# Reshaping an antibody Fv against a LexA DNA-binding domain

The target is a LexA DNA-binding domain protein from Caldicellulosiruptor: MLSERQMHILSFIKSFHEDKKYGPTIKEIADGTGYSTTTVRNELISLEKRGFITRERGKYRTIVIN

The starting design is an antibody Fv: VH: EVQLQQSGAELVKPGASVKLSCKASGYTFTNSRMHWVKQRPGRGLEWIGRIIINLDYIKYNLKFKSKATLTVDKPSSTAYMQLSSLTSEDSAVYYCARGPDETDQSMDYWGQGTTLTVSS VL: QAVVTQESALTTSPGETVTLTCRSSTGAVTTSNYANWVQEKPRHLFTGLIGGTNNRIPGVPARFSGSLIGNKAALTITGAQTEDEAIYFCALFINFQWVFGGGTKLTVL

Predicted structure:
């Protein structure tokens, strides 16, 4: 079950990708959701482990919702 | 008990559109994904697409992007798939399949299937 | 386009261990392919067995297990039963799309 925070972050990633055609940075997610960059980073790690997102290691703007 | 109840068989003419339904019960509909799958004899299974319901986020198999439109009605816990510009190649059994709230990217519960026959 | 390949048919006997495999044309199967195994019984009765390579879906008998063996996903039935006679499909998540194998017909006699 996704937490409210996790859903908020995923919803932002979806909207960003639909608008920009590439994935947001951690800072952009933090700015758009109001969470700290530390919180966003930890939630992205959790979401990635759970298979909700994919990102390419060492590359920016590669977050994709699976 | 999780159940996916699909709409009844359809007989349609080429060029028409059809809207198939999949009503979910026994779980929280919005905390899941819904997949749609096509089965033709001798051609196996083809994944059509899925919707992440609480995000209203749809991904299609590229083969079906111009053919299928996935929607949901959250109050009735019902997923829909519209197929357009029907041809004989669209004659198949169509399934909905639930993806639970997802750590394992599973397709755990399946509907009973809806048979679509496109005949001239 | 990616092709997922399974044995077309396998025969086993009650009590035996049997392993079904699932290969990708794009390379070795990994945990990032989230291999799924689905059982089809007569009257279009589909039931998910395994998701995410090795996660048994709740309510599925413990004799079913998923794994990676070499470059393939595998479904192992330890102590097959007559009711396990069915068609088994695998599905792999490849380039953000699901691709099904052709299915393996398992006969238990």
């Amino acid at each position: 079950m996704l937490s409210e925070r996790q859903m908020h972050i995923l919803s932002f990633i979806k909207s960003f990708h639909e608008d920009k055609k590439y994935g947001p940075t951690i800072k952009e997610i933090a700015d758009g959701t109001g969470y700290s960059t530390t919180t966003v980073r930890n939630e992205l790690i959790s979401l990635e482990k759970r298979g909700f997102i994919t990102r390419e290691r060492g590359k920016y703007r590669t977050i994709v919702i699976n | 008990e999780v159940q996916l109840q699909q709409s009844g068989a359809e007989l349609v003419k080429p060029g028409a559109s059809v809207k198939l339904s999949c009503k979910a019960s026994g779980y929280t509909f919005t905390n899941s994904r819904m997949h749609w799958v096509k089965q033709r004899p001798g051609r196996g299974l083809e994944w059509i697409g899925r919707i992440i319901i609480n995000l209203d986020y749809i991904k299609y198999n590229l083969k079906f992007k111009s053919k299928a439109t996935l929607t949901v009605d959250k109050p009735s816990s019902t997923a829909y798939m519209q197929l357009s510009s029907l041809t004989s190649e669209d004659s198949a059994v169509y399934y909905c399949a639930r993806g639970p709230d997802e750590t394992d990217q599973s397709m755990d519960y399946w509907g009973q299937g809806t048979t679509l026959t496109v005949s001239s | 386009q990616a092709v997922v390949t399974q044995e077309s048919a396998l025969t086993t006997s009650p009590g035996e261990t049997v392993t079904l495999t699932c290969r990708s044309s794009t390379g070795a199967v990994t945990t990032s392919n989230y291999a799924n195994w689905v059982q089809e019984k007569p009257r279009h009765l589909f039931t998910g067995l395994i998701g995410g390579t090795n996660n048994r879906i709740p309510g599925v008998p413990a004799r079913f297990s998923g794994s990676l063996i070499g470059n393939k996903a595998a479904l192992t039935i330890t102590g097959a039963q007559t009711e396990d006679e069915a068609i088994y499909f695998c599905a792999l998540f490849i380039n953000f799309q699901w691709v099904f194998g052709g299915g393996t017909k398992l006969t238990v006699l």

The site combines the target's first helix, including M7, L10, S11 and K14, with the turn around G51 and both ends of the chain shown, M1 and N66. CDR-H2 lies against the helix, while CDR-H3 and the VL loops cover the neighboring surface. Numbering runs sequentially along each chain and follows no antibody scheme.

Every complex here is a computed model, and every binding outcome is a prediction drawn from those models, with nothing measured. Each round makes one substitution in the current lead, initially the starting design, and is judged against it.

## Round 1: VH I to L at position 52

VH I52, in CDR-H2, only grazes target I65 and N66. With leucine, the predicted effect is strongly negative, and the substitution is dropped. The variant has no reliable bound model. Such faint contacts do not explain the loss, though isoleucine's branching near the backbone may help shape the loop.

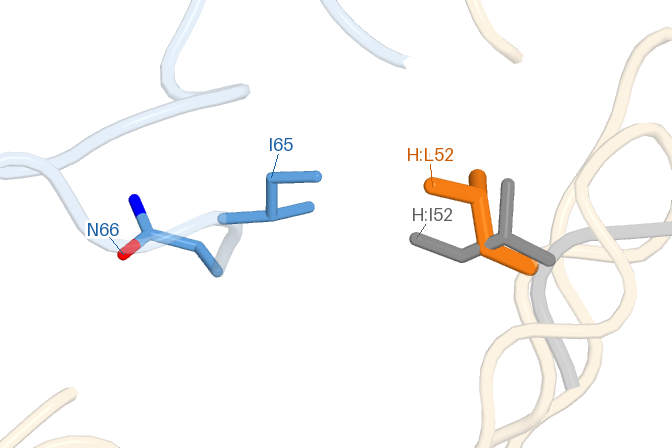
VH I to L at position 52 beside target I65 and N66, with the old side chain gray, the new one orange and target residues blue. The close-ups each come from a single predicted structure, whose polar contacts are dashed; only those that persist from model to model count as bonds in the text.

## Round 2: VH Q to S at position 105

From CDR-H3, VH Q105 hydrogen-bonds to the backbone of target G51. Serine has a large negative predicted effect, so glutamine stays. No placement of the variant is convincing. Serine can also form hydrogen bonds, but it is probably too short to reach this partner.

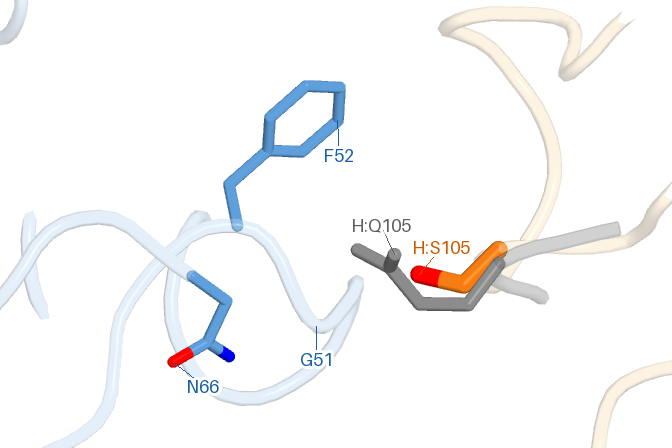
VH Q to S at position 105, with target G51, F52 and N66.

## Round 3: VH R to E at position 33

VH R33, in CDR-H1, donates a hydrogen bond to the backbone of target N66. The predicted effect of glutamate is sharply negative, and the lead is unchanged. The complex becomes uncertain, plausibly because a positive donor has given way to an acid facing backbone oxygen.

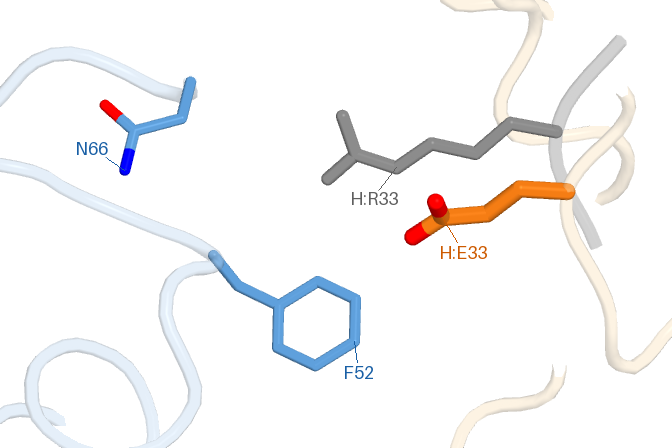
VH R to E at position 33, near target F52 and N66.

## Round 4: VH D to I at position 101

VH D101, in CDR-H3, hydrogen-bonds to the backbone of target M1 and L2 and rests against M1. For isoleucine the predicted effect is negative, and aspartate is retained. The new side chain lies against target L2 and F52, but that nonpolar contact apparently fails to repay the lost hydrogen bonds.

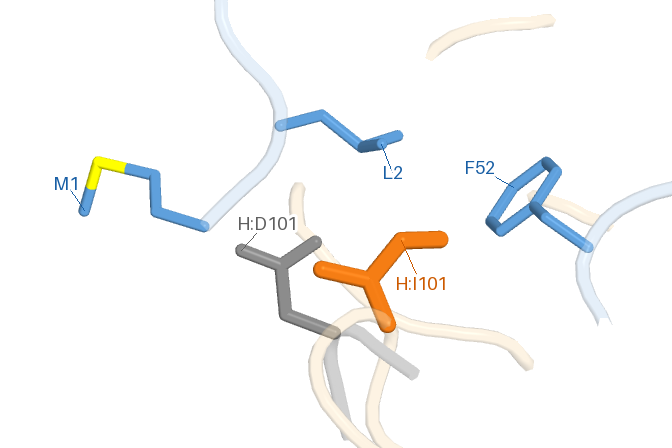
VH D to I at position 101, with target M1, L2 and F52.

## Round 5: VH L to S at position 55

VH L55, in CDR-H2, sits against target L10 and S11 and makes a backbone hydrogen bond to K14. Serine's predicted effect is strongly negative, so it is set aside. No dependable binding mode emerges. A small polar side chain probably leaves this partly greasy face of the helix uncovered.

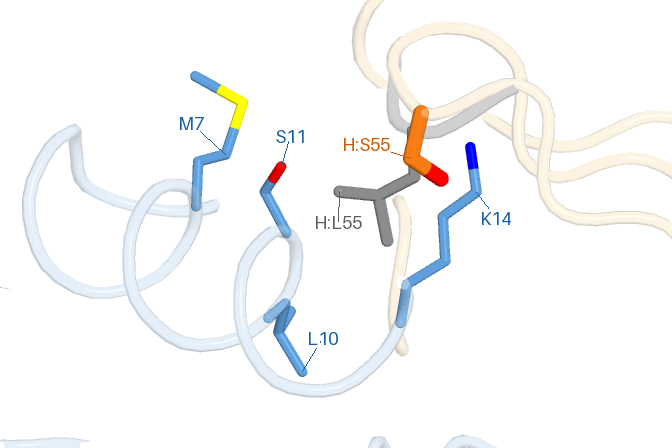
VH L to S at position 55, with the variant laid onto the earlier design's pose beside target M7, L10, S11 and K14.

## Round 6: VH L to E at position 55

The same leucine, with its contacts to target L10, S11 and K14, now becomes glutamate. Again the predicted effect is heavily negative, and leucine remains. The model cannot place the variant with confidence. Although target K14 is close, burying a charge against the helix likely costs more than any attraction returns.

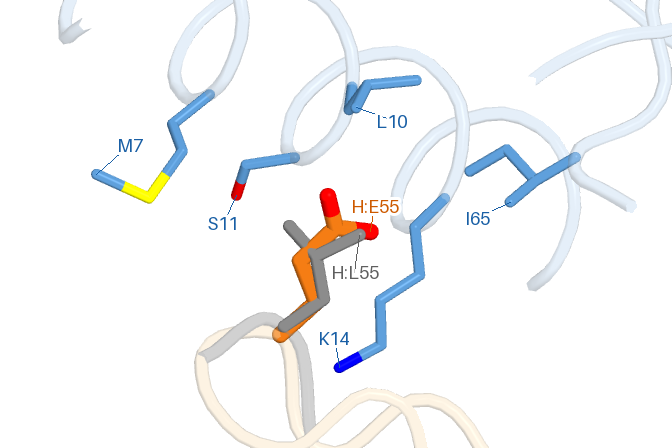
VH L to E at position 55, with the variant laid onto the earlier design's pose beside target M7, L10, S11, K14 and I65.

## Round 7: VH N to R at position 54

VH N54, in CDR-H2, leans on target M7. Arginine has a strongly positive predicted effect, and this variant becomes the current lead.

VH R54 keeps the M7 contact, forms a salt bridge with target E4 and hydrogen-bonds to the backbone of L2. Its length and charge seem well matched to a spot where nonpolar surface borders an acid. The surroundings adjust too: VH N31 meets target M1, VH I52 and L55 reach target F52, and VH D101 stops resting against M1.

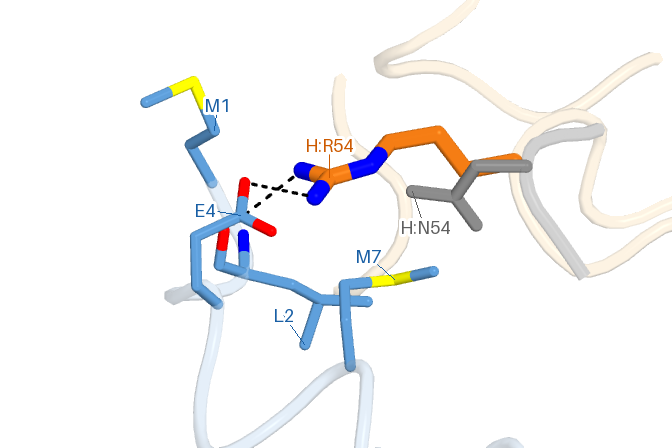
VH N to R at position 54, with target M1, L2, E4 and M7.

## Round 8: VH R to T at position 50

VH R50, in CDR-H2, hydrogen-bonds to the backbone of target N66. The predicted effect of threonine is negative by a wide margin, so arginine is kept. VH T50 makes no lasting contact with the target, although VH K59 now touches N66. The loss of reach, charge or bulk could each contribute.

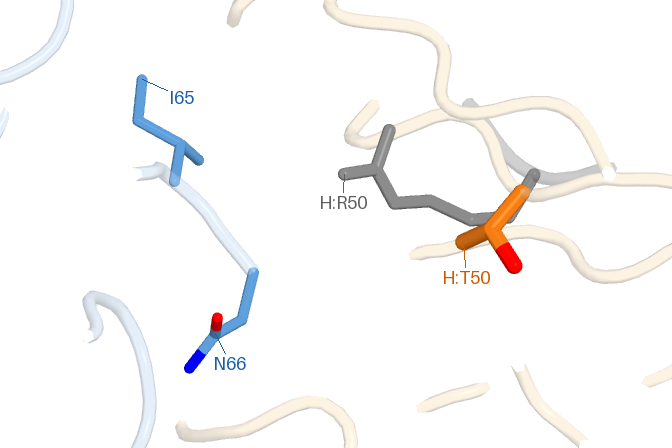
VH R to T at position 50, near target I65 and N66.

## Round 9: VH T to S at position 103

In the current lead, VH T103 of CDR-H3 contacts target L2, R50 and F52 and hydrogen-bonds to that arginine. Serine gives a negative predicted effect and is not carried forward.

Only the packing against target R50 survives. VH L55 also loses target F52, VH D101 its hydrogen bond to M1, and VH E102 its contact with L2. Threonine's methyl group may help seat the loop against the nonpolar patch.

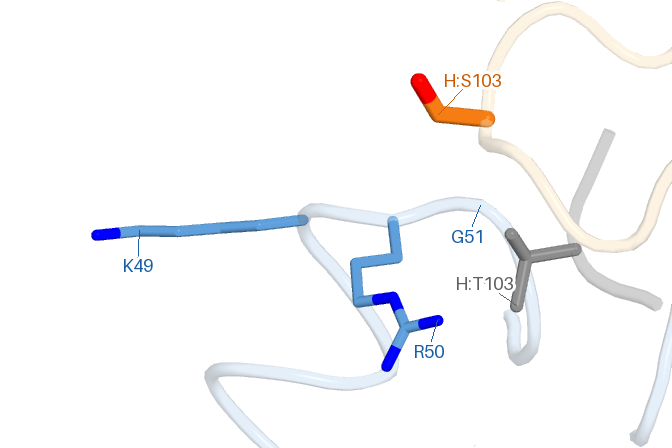
VH T to S at position 103, with the old binder laid onto the new pose beside target K49, R50 and G51.

## Round 10: VH L to Y at position 55

VH L55 now nestles against target M7, L10 and F52, still with its backbone hydrogen bond to K14. With tyrosine the predicted effect is strongly negative, and the lead holds. The variant finds no trustworthy orientation, perhaps because a large, rigid ring cannot fit where leucine does.

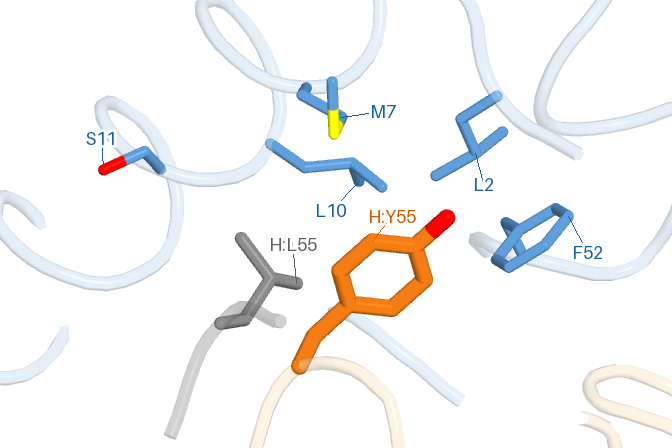
VH L to Y at position 55, among target L2, M7, L10, S11 and F52.

## Round 11: VH L to V at position 55

Valine is tried in the same setting, where VH L55 touches target M7, L10 and F52 and bonds to K14. A large negative predicted effect leaves leucine in place. Here too the bound arrangement is unresolved. Valine is nonpolar but shorter and branched nearer the backbone, so the four replacements together suggest that shape matters as well as hydrophobicity.

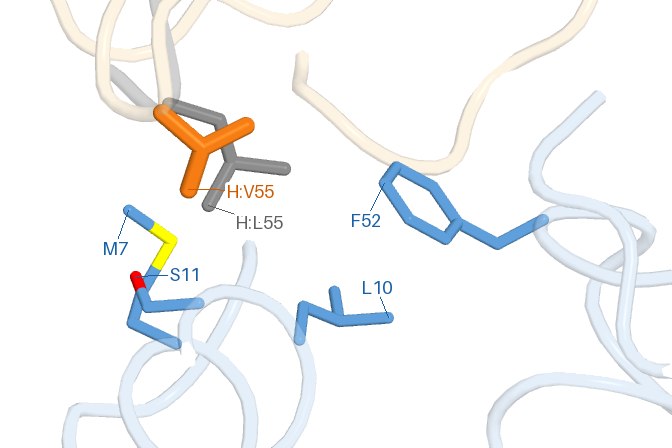
VH L to V at position 55, with target M7, L10, S11 and F52.

## Round 12: VH D to P at position 104

VH D104, in CDR-H3, has no consistent contact with the target. The predicted effect of proline is positive, making this the current lead.

VH P104 lies against target R50 and F52. VH D101 gains contacts with target L2 and F52 and a backbone hydrogen bond to R50, while giving up its bond to M1. VH L55 loses target F52, and VH E102 loses L2. Proline probably supplies a compact nonpolar surface while restraining the loop.

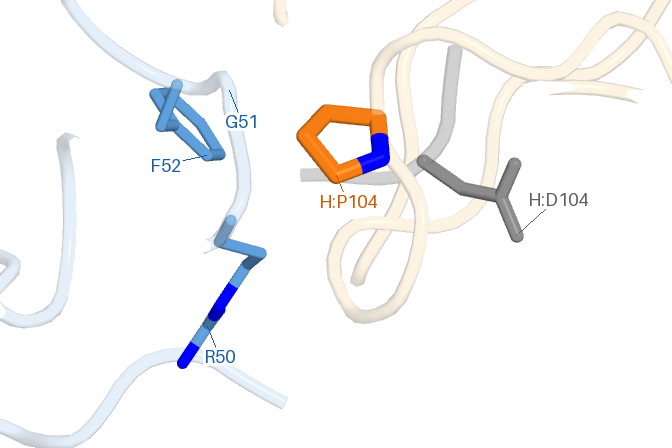
VH D to P at position 104, with target R50, G51 and F52.

## Round 13: VH P to E at position 104

Glutamate replaces the proline that rests on target R50 and F52. Its predicted effect is negative, so proline stays. VH E104 merely brushes target R50 and forms no salt bridge. As with the original aspartate, an acid seems to gain little from having that arginine nearby.

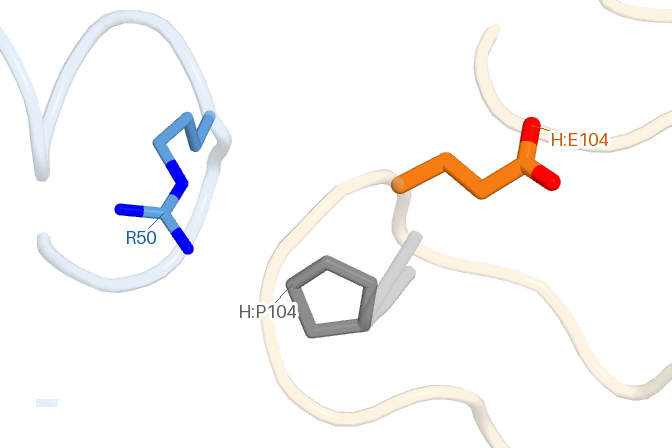
VH P to E at position 104, with the old binder laid onto the new pose beside target R50.

## Round 14: VH P to G at position 104

VH P104, seated against target R50 and F52, is next changed to glycine. The predicted effect is strongly negative, and proline is retained. Glycine hardly reaches target R50. VH I52 also loses target F52, and VH E102 loses both its packing and its hydrogen bond to M1. Removing the ring and freeing the backbone probably loosens the whole loop.

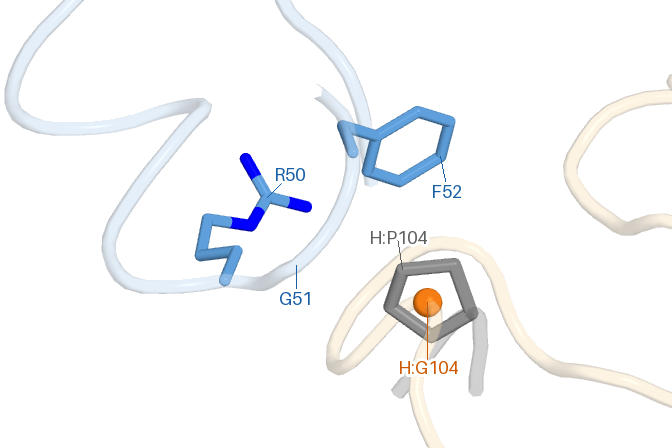
VH P to G at position 104, with target R50, G51 and F52.

## Round 15: VL Y to W at position 34

VL Y34, in CDR-L1, lies over target G51. Tryptophan has a negative predicted effect and is discarded.

The larger ring touches both target G51 and N66, VH E102 gains a salt bridge with target R50, and VH P104 reaches G51. However, VH Q105 loses its hydrogen bond and packing with G51, and VH D101 loses its backbone bond to target R50. The extra bulk may displace CDR-H3 from more useful contacts.

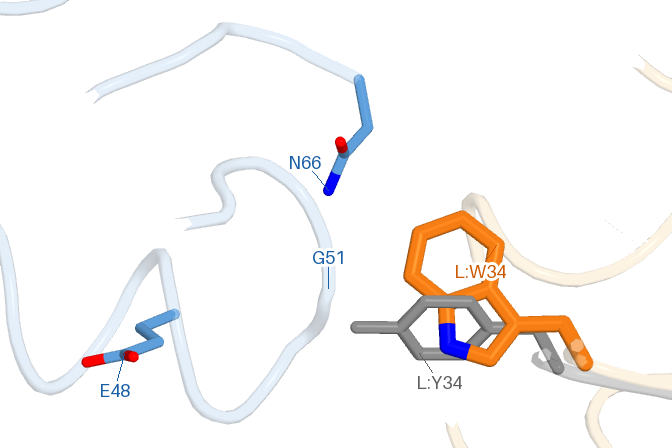
VL Y to W at position 34, with target E48, G51 and N66.

## Round 16: VL F to Q at position 93

VL F93, in CDR-L3, presses against target N66. For glutamine the predicted effect is positive, and the variant takes over as the current lead.

VL Q93 hydrogen-bonds to N66, so an amide appears to suit this polar residue better than a phenyl ring does. VH Q105 adds packing and a hydrogen bond to the N66 backbone, and VH L55 gains target I65. VH R50 loses its own bond to N66, which suggests that this bond is replaceable or that the arginine also serves another purpose.

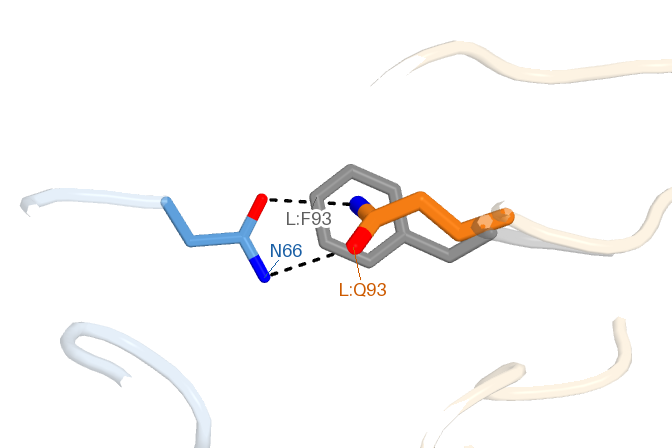
VL F to Q at position 93, beside target N66.

## The final design

The best design overall carries VH N to R at position 54, VH D to P at position 104 and VL F to Q at position 93. Its interface is modeled with confidence, and its predicted binding is far better than that of the start.

Its sequence is: VH: EVQLQQSGAELVKPGASVKLSCKASGYTFTNSRMHWVKQRPGRGLEWIGRIIIRLDYIKYNLKFKSKATLTVDKPSSTAYMQLSSLTSEDSAVYYCARGPDETPQSMDYWGQGTTLTVSS VL: QAVVTQESALTTSPGETVTLTCRSSTGAVTTSNYANWVQEKPRHLFTGLIGGTNNRIPGVPARFSGSLIGNKAALTITGAQTEDEAIYFCALQINFQWVFGGGTKLTVL

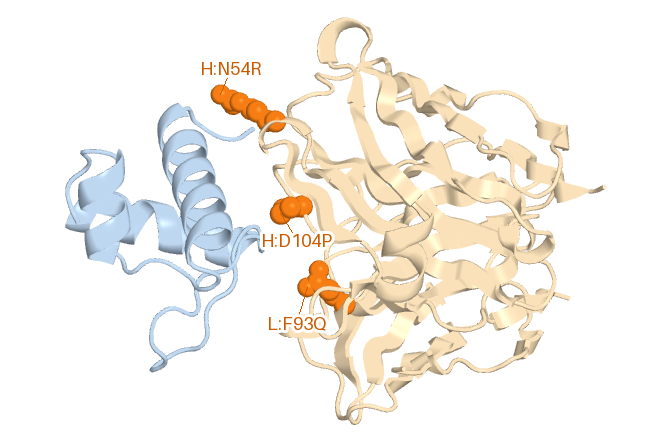
The whole final complex, with the target pale blue, the binder pale orange and the side chains that differ from the start as orange spheres.

## What the target wants

Along the first helix, the predictions favor a long, positive side chain at VH 54 to reach target E4 and the L2 backbone. They favor leucine at VH 55, against target M7, L10, S11 and I65, with VH D56 and Y57 alongside at target K14. Around target R50 and F52, they favor proline at VH 104, with isoleucine at VH 52, aspartate at VH 101 and threonine at VH 103, although that threonine is not among the final model's main contacts.

At target G51 and N66, the models prefer polar side chains with reach: arginine at VH 33 and 50, and glutamine at VH 105 and VL 93. VL Y34 and F96 add aromatic packing, the latter against target T54, V64 and N66. Because N66 ends the sequence modeled, its surroundings could differ in a longer protein.

The predictions argue against shortening those hydrogen-bond donors, placing an acid at VH 33, 55 or 104, putting glycine at VH 104, or enlarging VL Y34. Even conservative substitutions at VH 52, 55 and 103 fare worse, so close shape matching appears to count as much as the right chemistry.